Side-chain replacements in a nanobody against a response regulator

A tyrosine on a target helix dominated this site, touched by all three of the nanobody's binding loops (CDRs). The target was a response regulator transcription factor from a Chloroflexota bacterium.

Target sequence: MPQANYLLVSQNDALGQVLGHALNARWANLSTAQNSDEAFRYLERDQVEAIFVDARDVSECKPLRSRWRGPIVLLFNGDTKSAALRGYQIGADLALAIPCDSRELVARVRALTRRIALQPS

Starting nanobody: QVQLQESGGGLVQPGGSLRLSCSASGSNFVLLDAGWYRQALGKQRELVANIRRYGGGNYIDSVKGRFTISRDNAKNMVYLQMNSLKPEDTAVYFCNAEVALFGPRLTYEDYWGQGTQVTVSS

This is the structural model for those sequences.
């Protein structure tokens, strides 16, 4: 089974390391970029299932959304709630509070994909 | 508190078109994933189409090429353009959306509209 590939846009190396370790336990690979320009260079070579954006870099959502149509997920903590609202306004499909369980993270990101319910609730 | 309200249903002839609208109202909210479900008389409610906040639409096979889901995030609107309608499309159509609520903490809840009747006369 191919591993899921994710890309984190963040200038915080510690976030990349922590998230990368957590995702490896879920058979998911995380690459990192410091900004949207680096992210686009990565996307020229590889496909990803979703892009995570550090709430401290919320402004990167706009250029990312303008050129990439996949899911964008903003990662915020308690101090950056206003970045979640702004992220939703400029291109984020979902904002998730961190720290969180990596199982829940992957489940929420996968729920952004197409939903075809055989038995509607 | 958020409320979803559908409009645009009605009676049409086979081959006709209708445009359904779903308007979200309330305070301190953001619409996330949204979709349209339908329920024909005596049947279970089924997903018809859904759409991410910033993505393209997904459809069940029976409506692909005929129906188009779209949204306007600034207006908190979700739409379903239904073309080439068939009698089997007759159903009550419901809007559904996950909503981010910006209260003391950020929470996520599902909301449903009341439904709008679409009837395609044979």
């Amino acid at each position: 089974m191919p591993q899921a590939n994710y890309l984190l846009v963040s200038q915080n190396d510690a976030l990349g390391q922590v998230l990368g370790h957590a995702l490896n336990a879920r058979w998911a690979n995380l690459s990192t970029a410091q900004n949207s320009d680096e992210a686009f260079r990565y996307l020229e070579r590889d496909q990803v299932e979703a892009i995570f954006v550090d709430a401290r870099d919320v402004s990167e959502c706009k250029p990312l959304r303008s050129r990439w149509r996949g899911p964008i997920v903003l990662l915020f903590n308690g101090d950056t709630k206003s970045a979640a609202l702004r992220g939703y306004q400029i291109g984020a499909d979902l904002a998730l509070a961190i720290p969180c369980d990596s199982r829940e993270l992957v489940a929420r990101v996968r729920a952004l994909t197409r939903r075809i319910a055989l038995q509607p609730s | 508190q958020v409320q979803l309200q559908e409009s645009g249903g009605g009676l049409v002839q086979p081959g006709g078109s209708l445009r359904l609208s779903c308007s979200a109202s309330g305070s301190n909210f953001v619409l996330l994933d949204a979709g349209w479900y339908r329920q024909a008389l005596g049947k279970q409610r089924e997903l018809v189409a859904n759409i991410r906040r910033y993505g393209g639409g997904n459809y069940i096979d029976s409506v692909k090429g005929r129906f188009t889901i779209s949204r306007d995030n600034a207006k908190n609107m979700v739409y379903l353009q239904m073309n080439s309608l068939k009698p089997e499309d007759t159903a009550v159509y419901f809007c559904n959306a996950e909503v981010a609520l910006f209260g003391p903490r950020l929470t996520y809840e599902d909301y449903w509209g009341q439904g709008t009747q679409v009837t395609v006369s044979s």

Every structure and binding outcome here was predicted by computation, not measured. Numbering runs sequentially along each chain, not by an antibody scheme.

The starting design, the first running best, surrounded that tyrosine, target Tyr88, with Val30, Leu32, Arg53, Tyr54, Ala100 and Phe102. Binder Arg52 and Glu98 formed salt bridges with target Asp93 and Arg108, respectively.

1. Leu32Asn + Asn50Asp replaced a CDR1 leucine lying against target Tyr88 and a CDR2 asparagine with no steady partner. Predicted affinity was reduced. The mutant could not be placed reliably; lost hydrophobic cover on Tyr88 or the added charge may have been responsible.

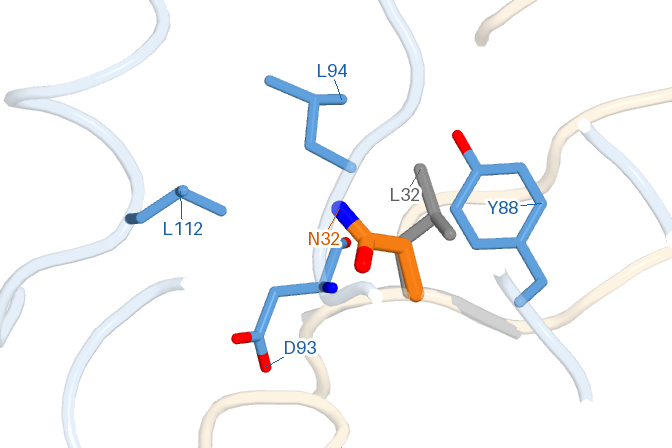
Leu32Asn overlaid on the earlier pose, with the old side chain gray, the new one orange, and target Tyr88 and Leu94 blue. Here and below, any dashes link polar atoms that lie close in one sampled model; the discussion ignores those that don't recur across predictions.

2. Val30Leu + Leu106Tyr enlarged residues touching target Tyr88 and Phe76, respectively. The outcome was a predicted gain in binding, and this mutant became the running best. Binder Leu30 added target Leu85, while Tyr106 kept Phe76 and both packed against and hydrogen-bonded to target Tyr88 and Ala95, the latter through its backbone. Binder Tyr108 also reached target Arg108. The hydrogen bonds plausibly helped, but this pair alone could not assign credit.

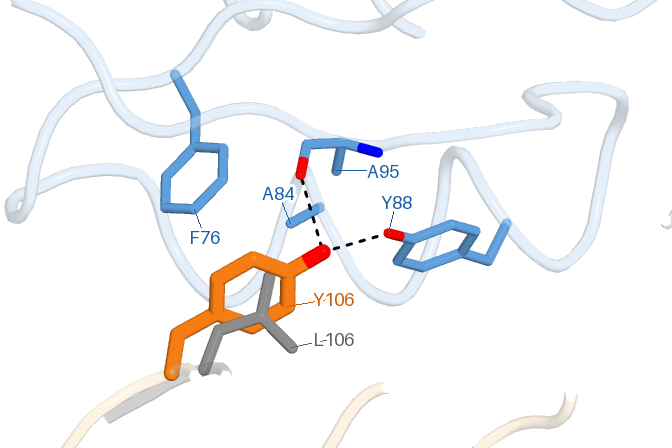
Leu106Tyr with target Phe76, Ala84, Tyr88 and Ala95.

3. Asp33Lys + Tyr59His changed residues that only grazed target Leu112 and Ile116, respectively. All told, the mutant was predicted to bind far more weakly. No dependable pose emerged, and such slight original contacts did not explain the loss.

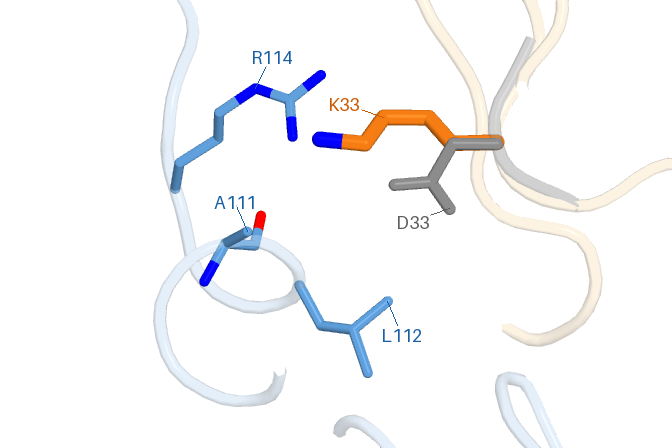
Asp33Lys overlaid on the earlier pose, near target Leu112 and Arg114.

4. Tyr54Lys + Ala100Leu altered two neighbours of target Tyr88. Tyr54, in CDR2, also lay against target Arg65, Gly91 and Ala92, hydrogen-bonded to the backbone of Tyr88 and Gln89, and bonded to Asp93 through its own backbone. Should the binder carry both, its affinity was expected to fall sharply. The pose was uncertain; lysine may have been repelled by Arg65, or leucine may have crowded Tyr88.

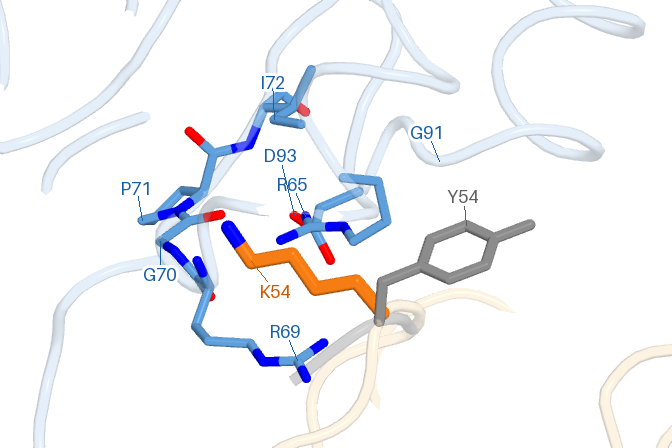
Tyr54Lys overlaid on the earlier pose, near target Arg65 and Asp93.

5. Tyr54Asn + Tyr108Ile removed the same CDR2 ring and a CDR3 ring that touched target Leu94 and Arg108 and hydrogen-bonded to the Ala95 backbone. Modelled affinity was greatly reduced. No trustworthy contacts could be read, but either smaller side chain could have left a packing gap.

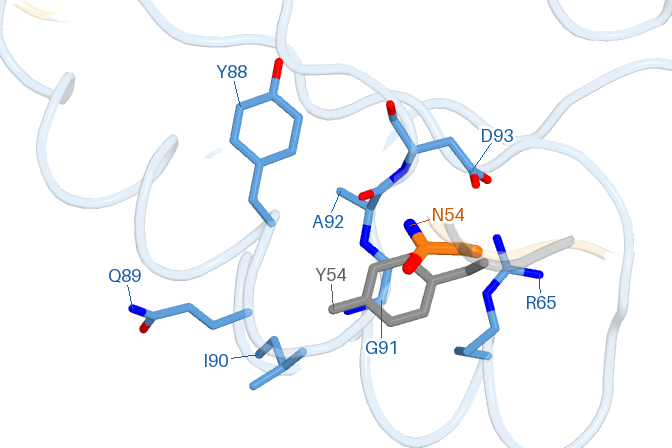
Tyr54Asn overlaid on the earlier pose, near target Arg65 and Tyr88.

6. Asp33Leu + Tyr106Leu replaced the aspartate skimming target Leu112 and the tyrosine bonded to target Tyr88 and Ala95. The computed outcome was a large loss of binding. The complex was poorly defined. Leucine could not make the tyrosine's side-chain hydrogen bonds, although position 33 may also have contributed.

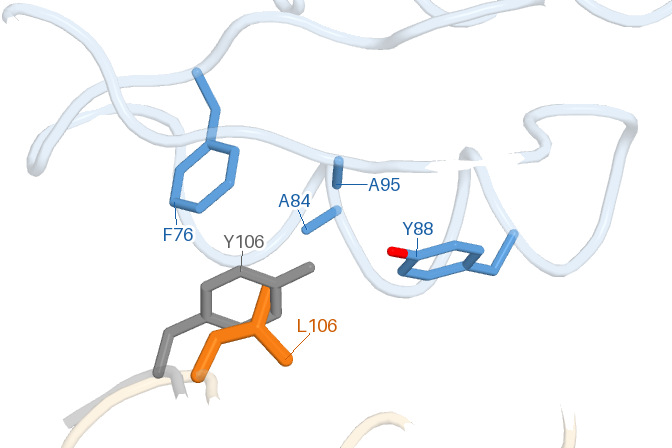
Tyr106Leu with target Phe76, Tyr88 and Ala95.

7. Tyr54His + Tyr106Leu exchanged two tyrosines that each touched target Tyr88 and hydrogen-bonded to the target backbone. All told, the mutant bound much more weakly in the model. It found no convincing placement, perhaps because two anchors were disturbed together; histidine's own effect remained unknown.

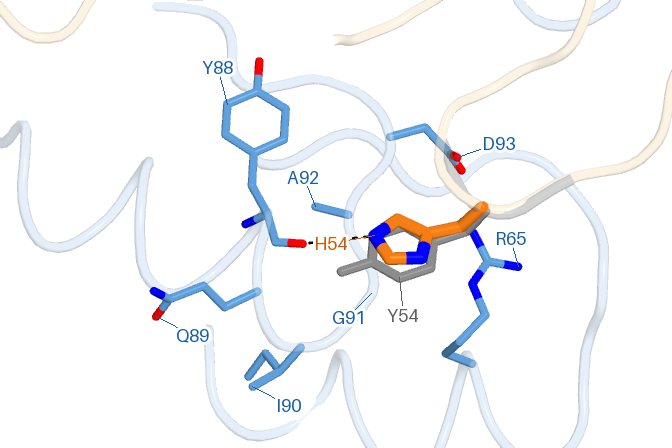
Tyr54His with target Arg65, Tyr88 and Asp93.

8. Gly103Ala added a methyl group to a CDR3 residue whose backbone hydrogen-bonded to target Lys81. Should the binder carry it, affinity was predicted to fall steeply. The model settled on no clear pose. Glycine permits backbone angles that alanine resists, and the loop may have needed them.

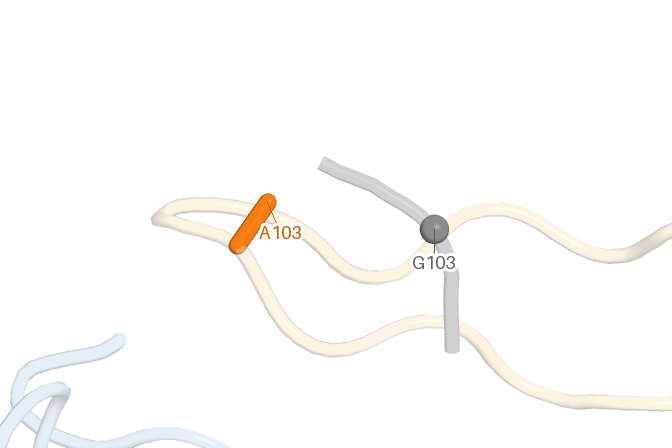
Gly103Ala overlaid on the earlier pose, with no target residue near enough to draw.

9. Phe102Tyr added a hydroxyl to the CDR3 ring resting on target Leu85 and Tyr88. Predicted affinity after this replacement was greatly reduced. New contacts could not be established, but burying a polar group against this hydrophobic helix face may have been costly.

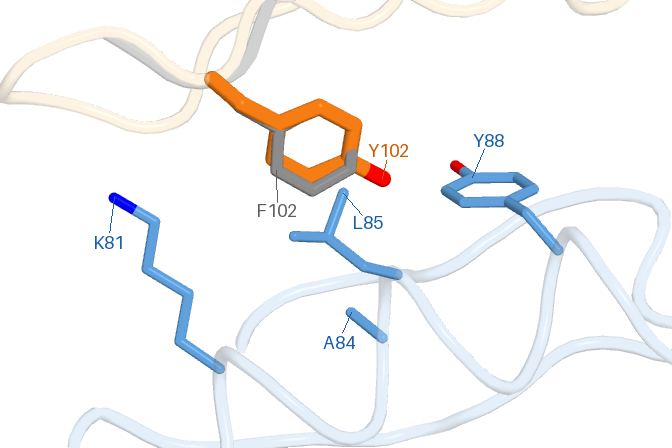
Phe102Tyr with target Lys81, Ala84, Leu85 and Tyr88.

10. Arg52Lys replaced the CDR2 arginine salt-bridged to target Asp93. That arginine also hydrogen-bonded to the target's Arg69 backbone, touched Gly70, Pro71 and Leu112, and sat near the like-charged Arg65. The outcome was a large predicted loss of binding. With no reliable pose the cause was unclear, but positive charge alone seemed insufficient without arginine's reach and flat, hydrogen-bonding tip.

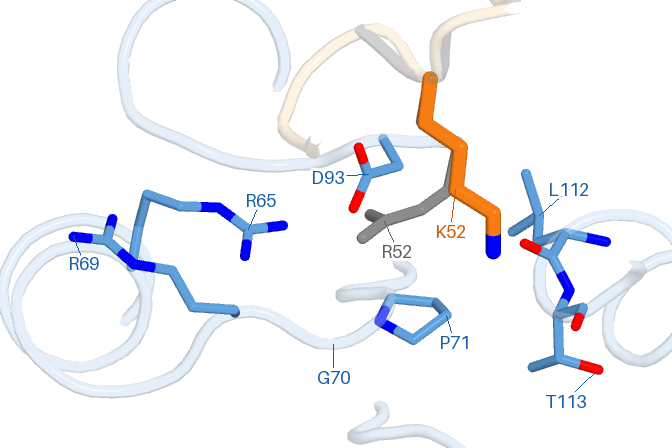
Arg52Lys overlaid on the earlier pose, near target Arg69, Pro71 and Asp93.

11. Asp33Phe put a ring where aspartate had only brushed target Leu112. All told, the mutant was computed to bind far more weakly. The ring met target Leu112, Arg115 and Ile116, and other contacts appeared nearby, but binder Arg52 lost its packing against target Pro71 and Asp93, and binder Leu47 left Ile116. The bulk probably shifted the binder, trading established contacts for poorer ones.

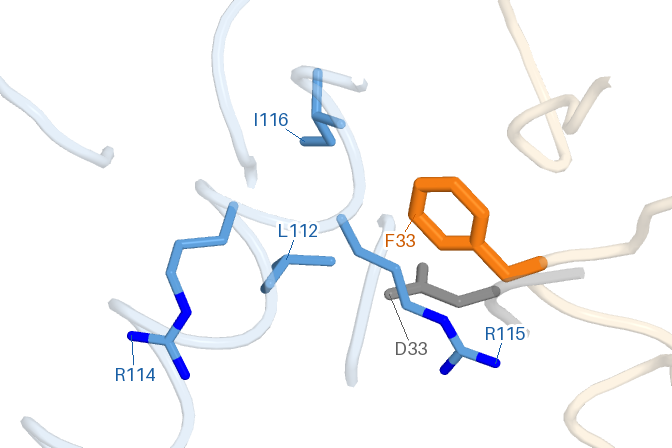
Asp33Phe with target Leu112, Arg115 and Ile116.

12. Tyr54Asp changed only the ring seated among target Arg65, Tyr88, Gly91 and Ala92. Should the binder carry it, affinity was expected to drop steeply. No credible pose resulted. Target Asp93 may have repelled the aspartate, but losing tyrosine's fit was the simpler inference, consistent with the lysine, asparagine and histidine mutants too.

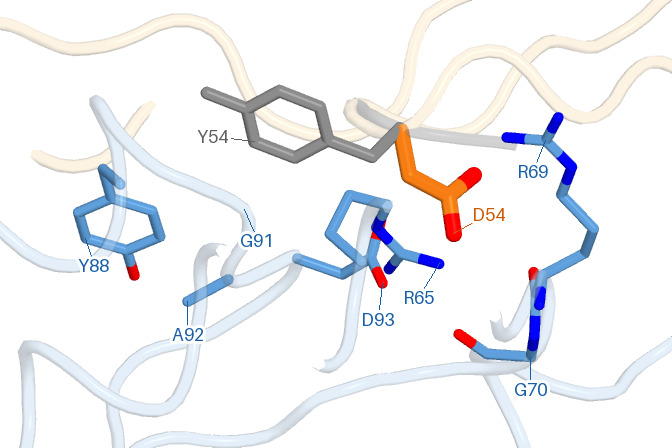
Tyr54Asp overlaid on the earlier pose, near target Arg65, Tyr88 and Asp93.

13. Leu30Val restored the original valine where leucine touched target Leu85 and Tyr88. Predicted affinity was greatly improved, and this mutant, still carrying Tyr106, became the running best. Valine touched only Tyr88, binder Tyr106 stopped packing against Tyr88 but kept its hydrogen bond, and framework Tyr37 reached target Leu118. The smaller residue may have let the binder settle better, though the contacts hardly explained so large a gain.

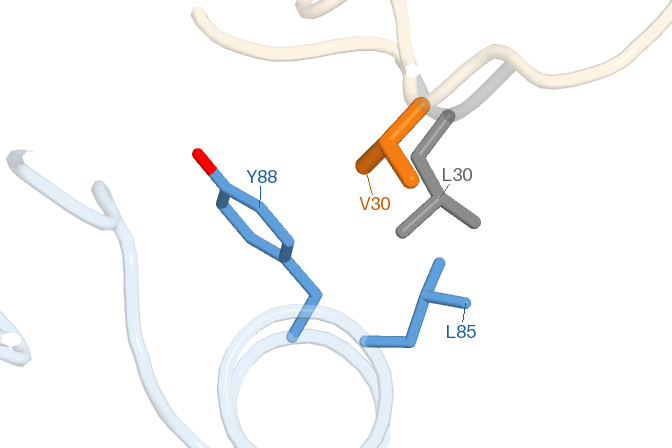
Leu30Val with target Leu85 and Tyr88.

14. Tyr108Phe removed the hydroxyl from a residue touching target Leu94 and Arg108 and bonded to the Ala95 backbone. The outcome was no real change in predicted binding, so the running best stood. The ring added target Leu96, while the hydrogen bond and binder Tyr37's contact with target Leu118 disappeared. Extra packing perhaps offset these losses.

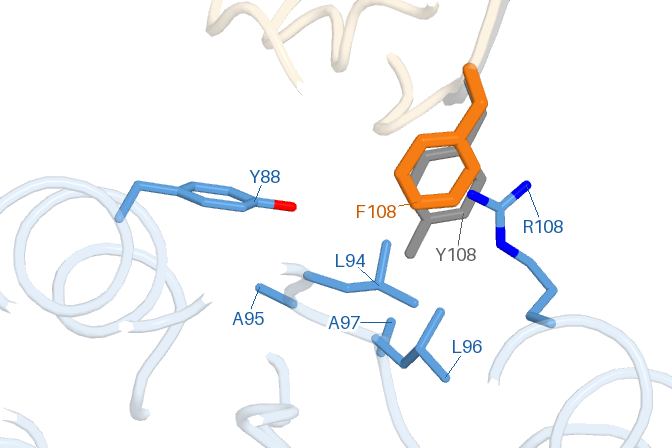
Tyr108Phe with target Leu94, Ala95, Leu96 and Arg108.

15. Leu32Ile moved the branch point of a side chain lying against target Tyr88. All told, the mutant was predicted to bind about as before and was not kept. Isoleucine held Tyr88 and added target Leu94, while binder Tyr37 lost target Leu118. Either hydrophobic shape seemed to suit this position.

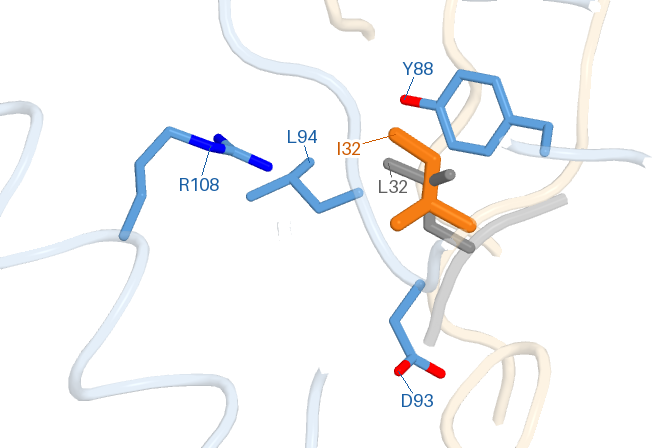
Leu32Ile with target Tyr88 and Leu94.

16. Arg52Leu removed the arginine bonded to target Asp93 and the Arg69 backbone. Should the binder carry it, affinity was predicted to fall. Leucine touched target Pro71, Leu112 and Arg115 but made neither polar bond, and binder Tyr37 lost target Leu118. Hydrophobic packing probably replaced only part of arginine's contribution.

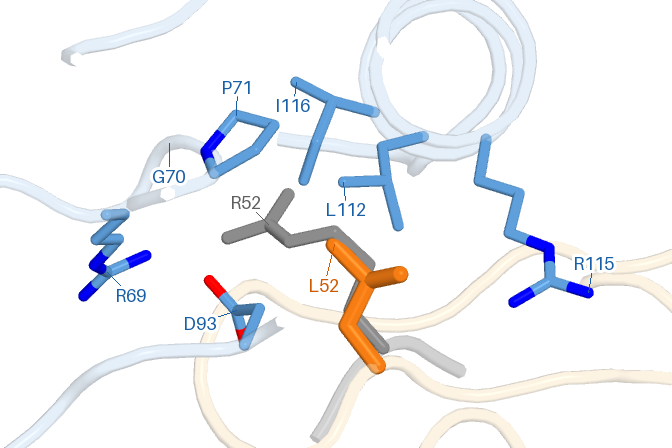
Arg52Leu with target Pro71, Asp93, Leu112 and Arg115.

The overall best was mutant 13, predicted to bind far more strongly than the start. Its only net replacement was Leu106Tyr, which therefore earned the credit.

Final nanobody: QVQLQESGGGLVQPGGSLRLSCSASGSNFVLLDAGWYRQALGKQRELVANIRRYGGGNYIDSVKGRFTISRDNAKNMVYLQMNSLKPEDTAVYFCNAEVALFGPRYTYEDYWGQGTQVTVSS

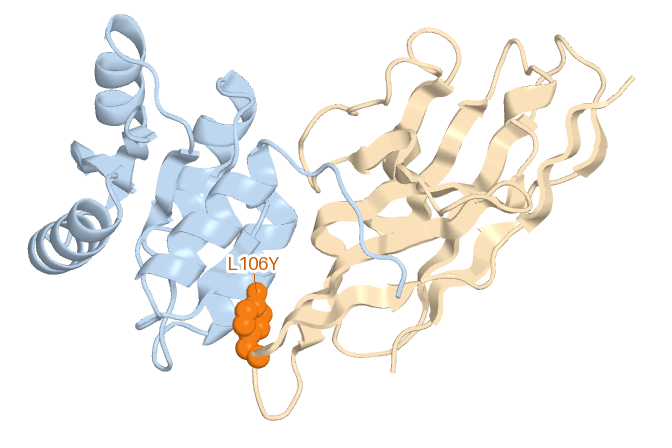
The final complex, with the target pale blue, the binder pale orange and Leu106Tyr as orange spheres.

The predictions favored enclosing target Tyr88 with valine rather than leucine at binder position 30, leucine or isoleucine at 32, tyrosine at 54 and phenylalanine at 102. They favored tyrosine at 106, linking target Tyr88 to the Ala95 backbone, arginine at 52 facing target Asp93, and tyrosine or phenylalanine at 108. The binder's Glu98 salt bridge persisted but was never tested. Replacements to avoid were lysine or leucine at 52, aspartate at 54, tyrosine at 102 and alanine at 103. Binder Asp33 was also best left alone, since every mutant that changed it was predicted to bind far more weakly.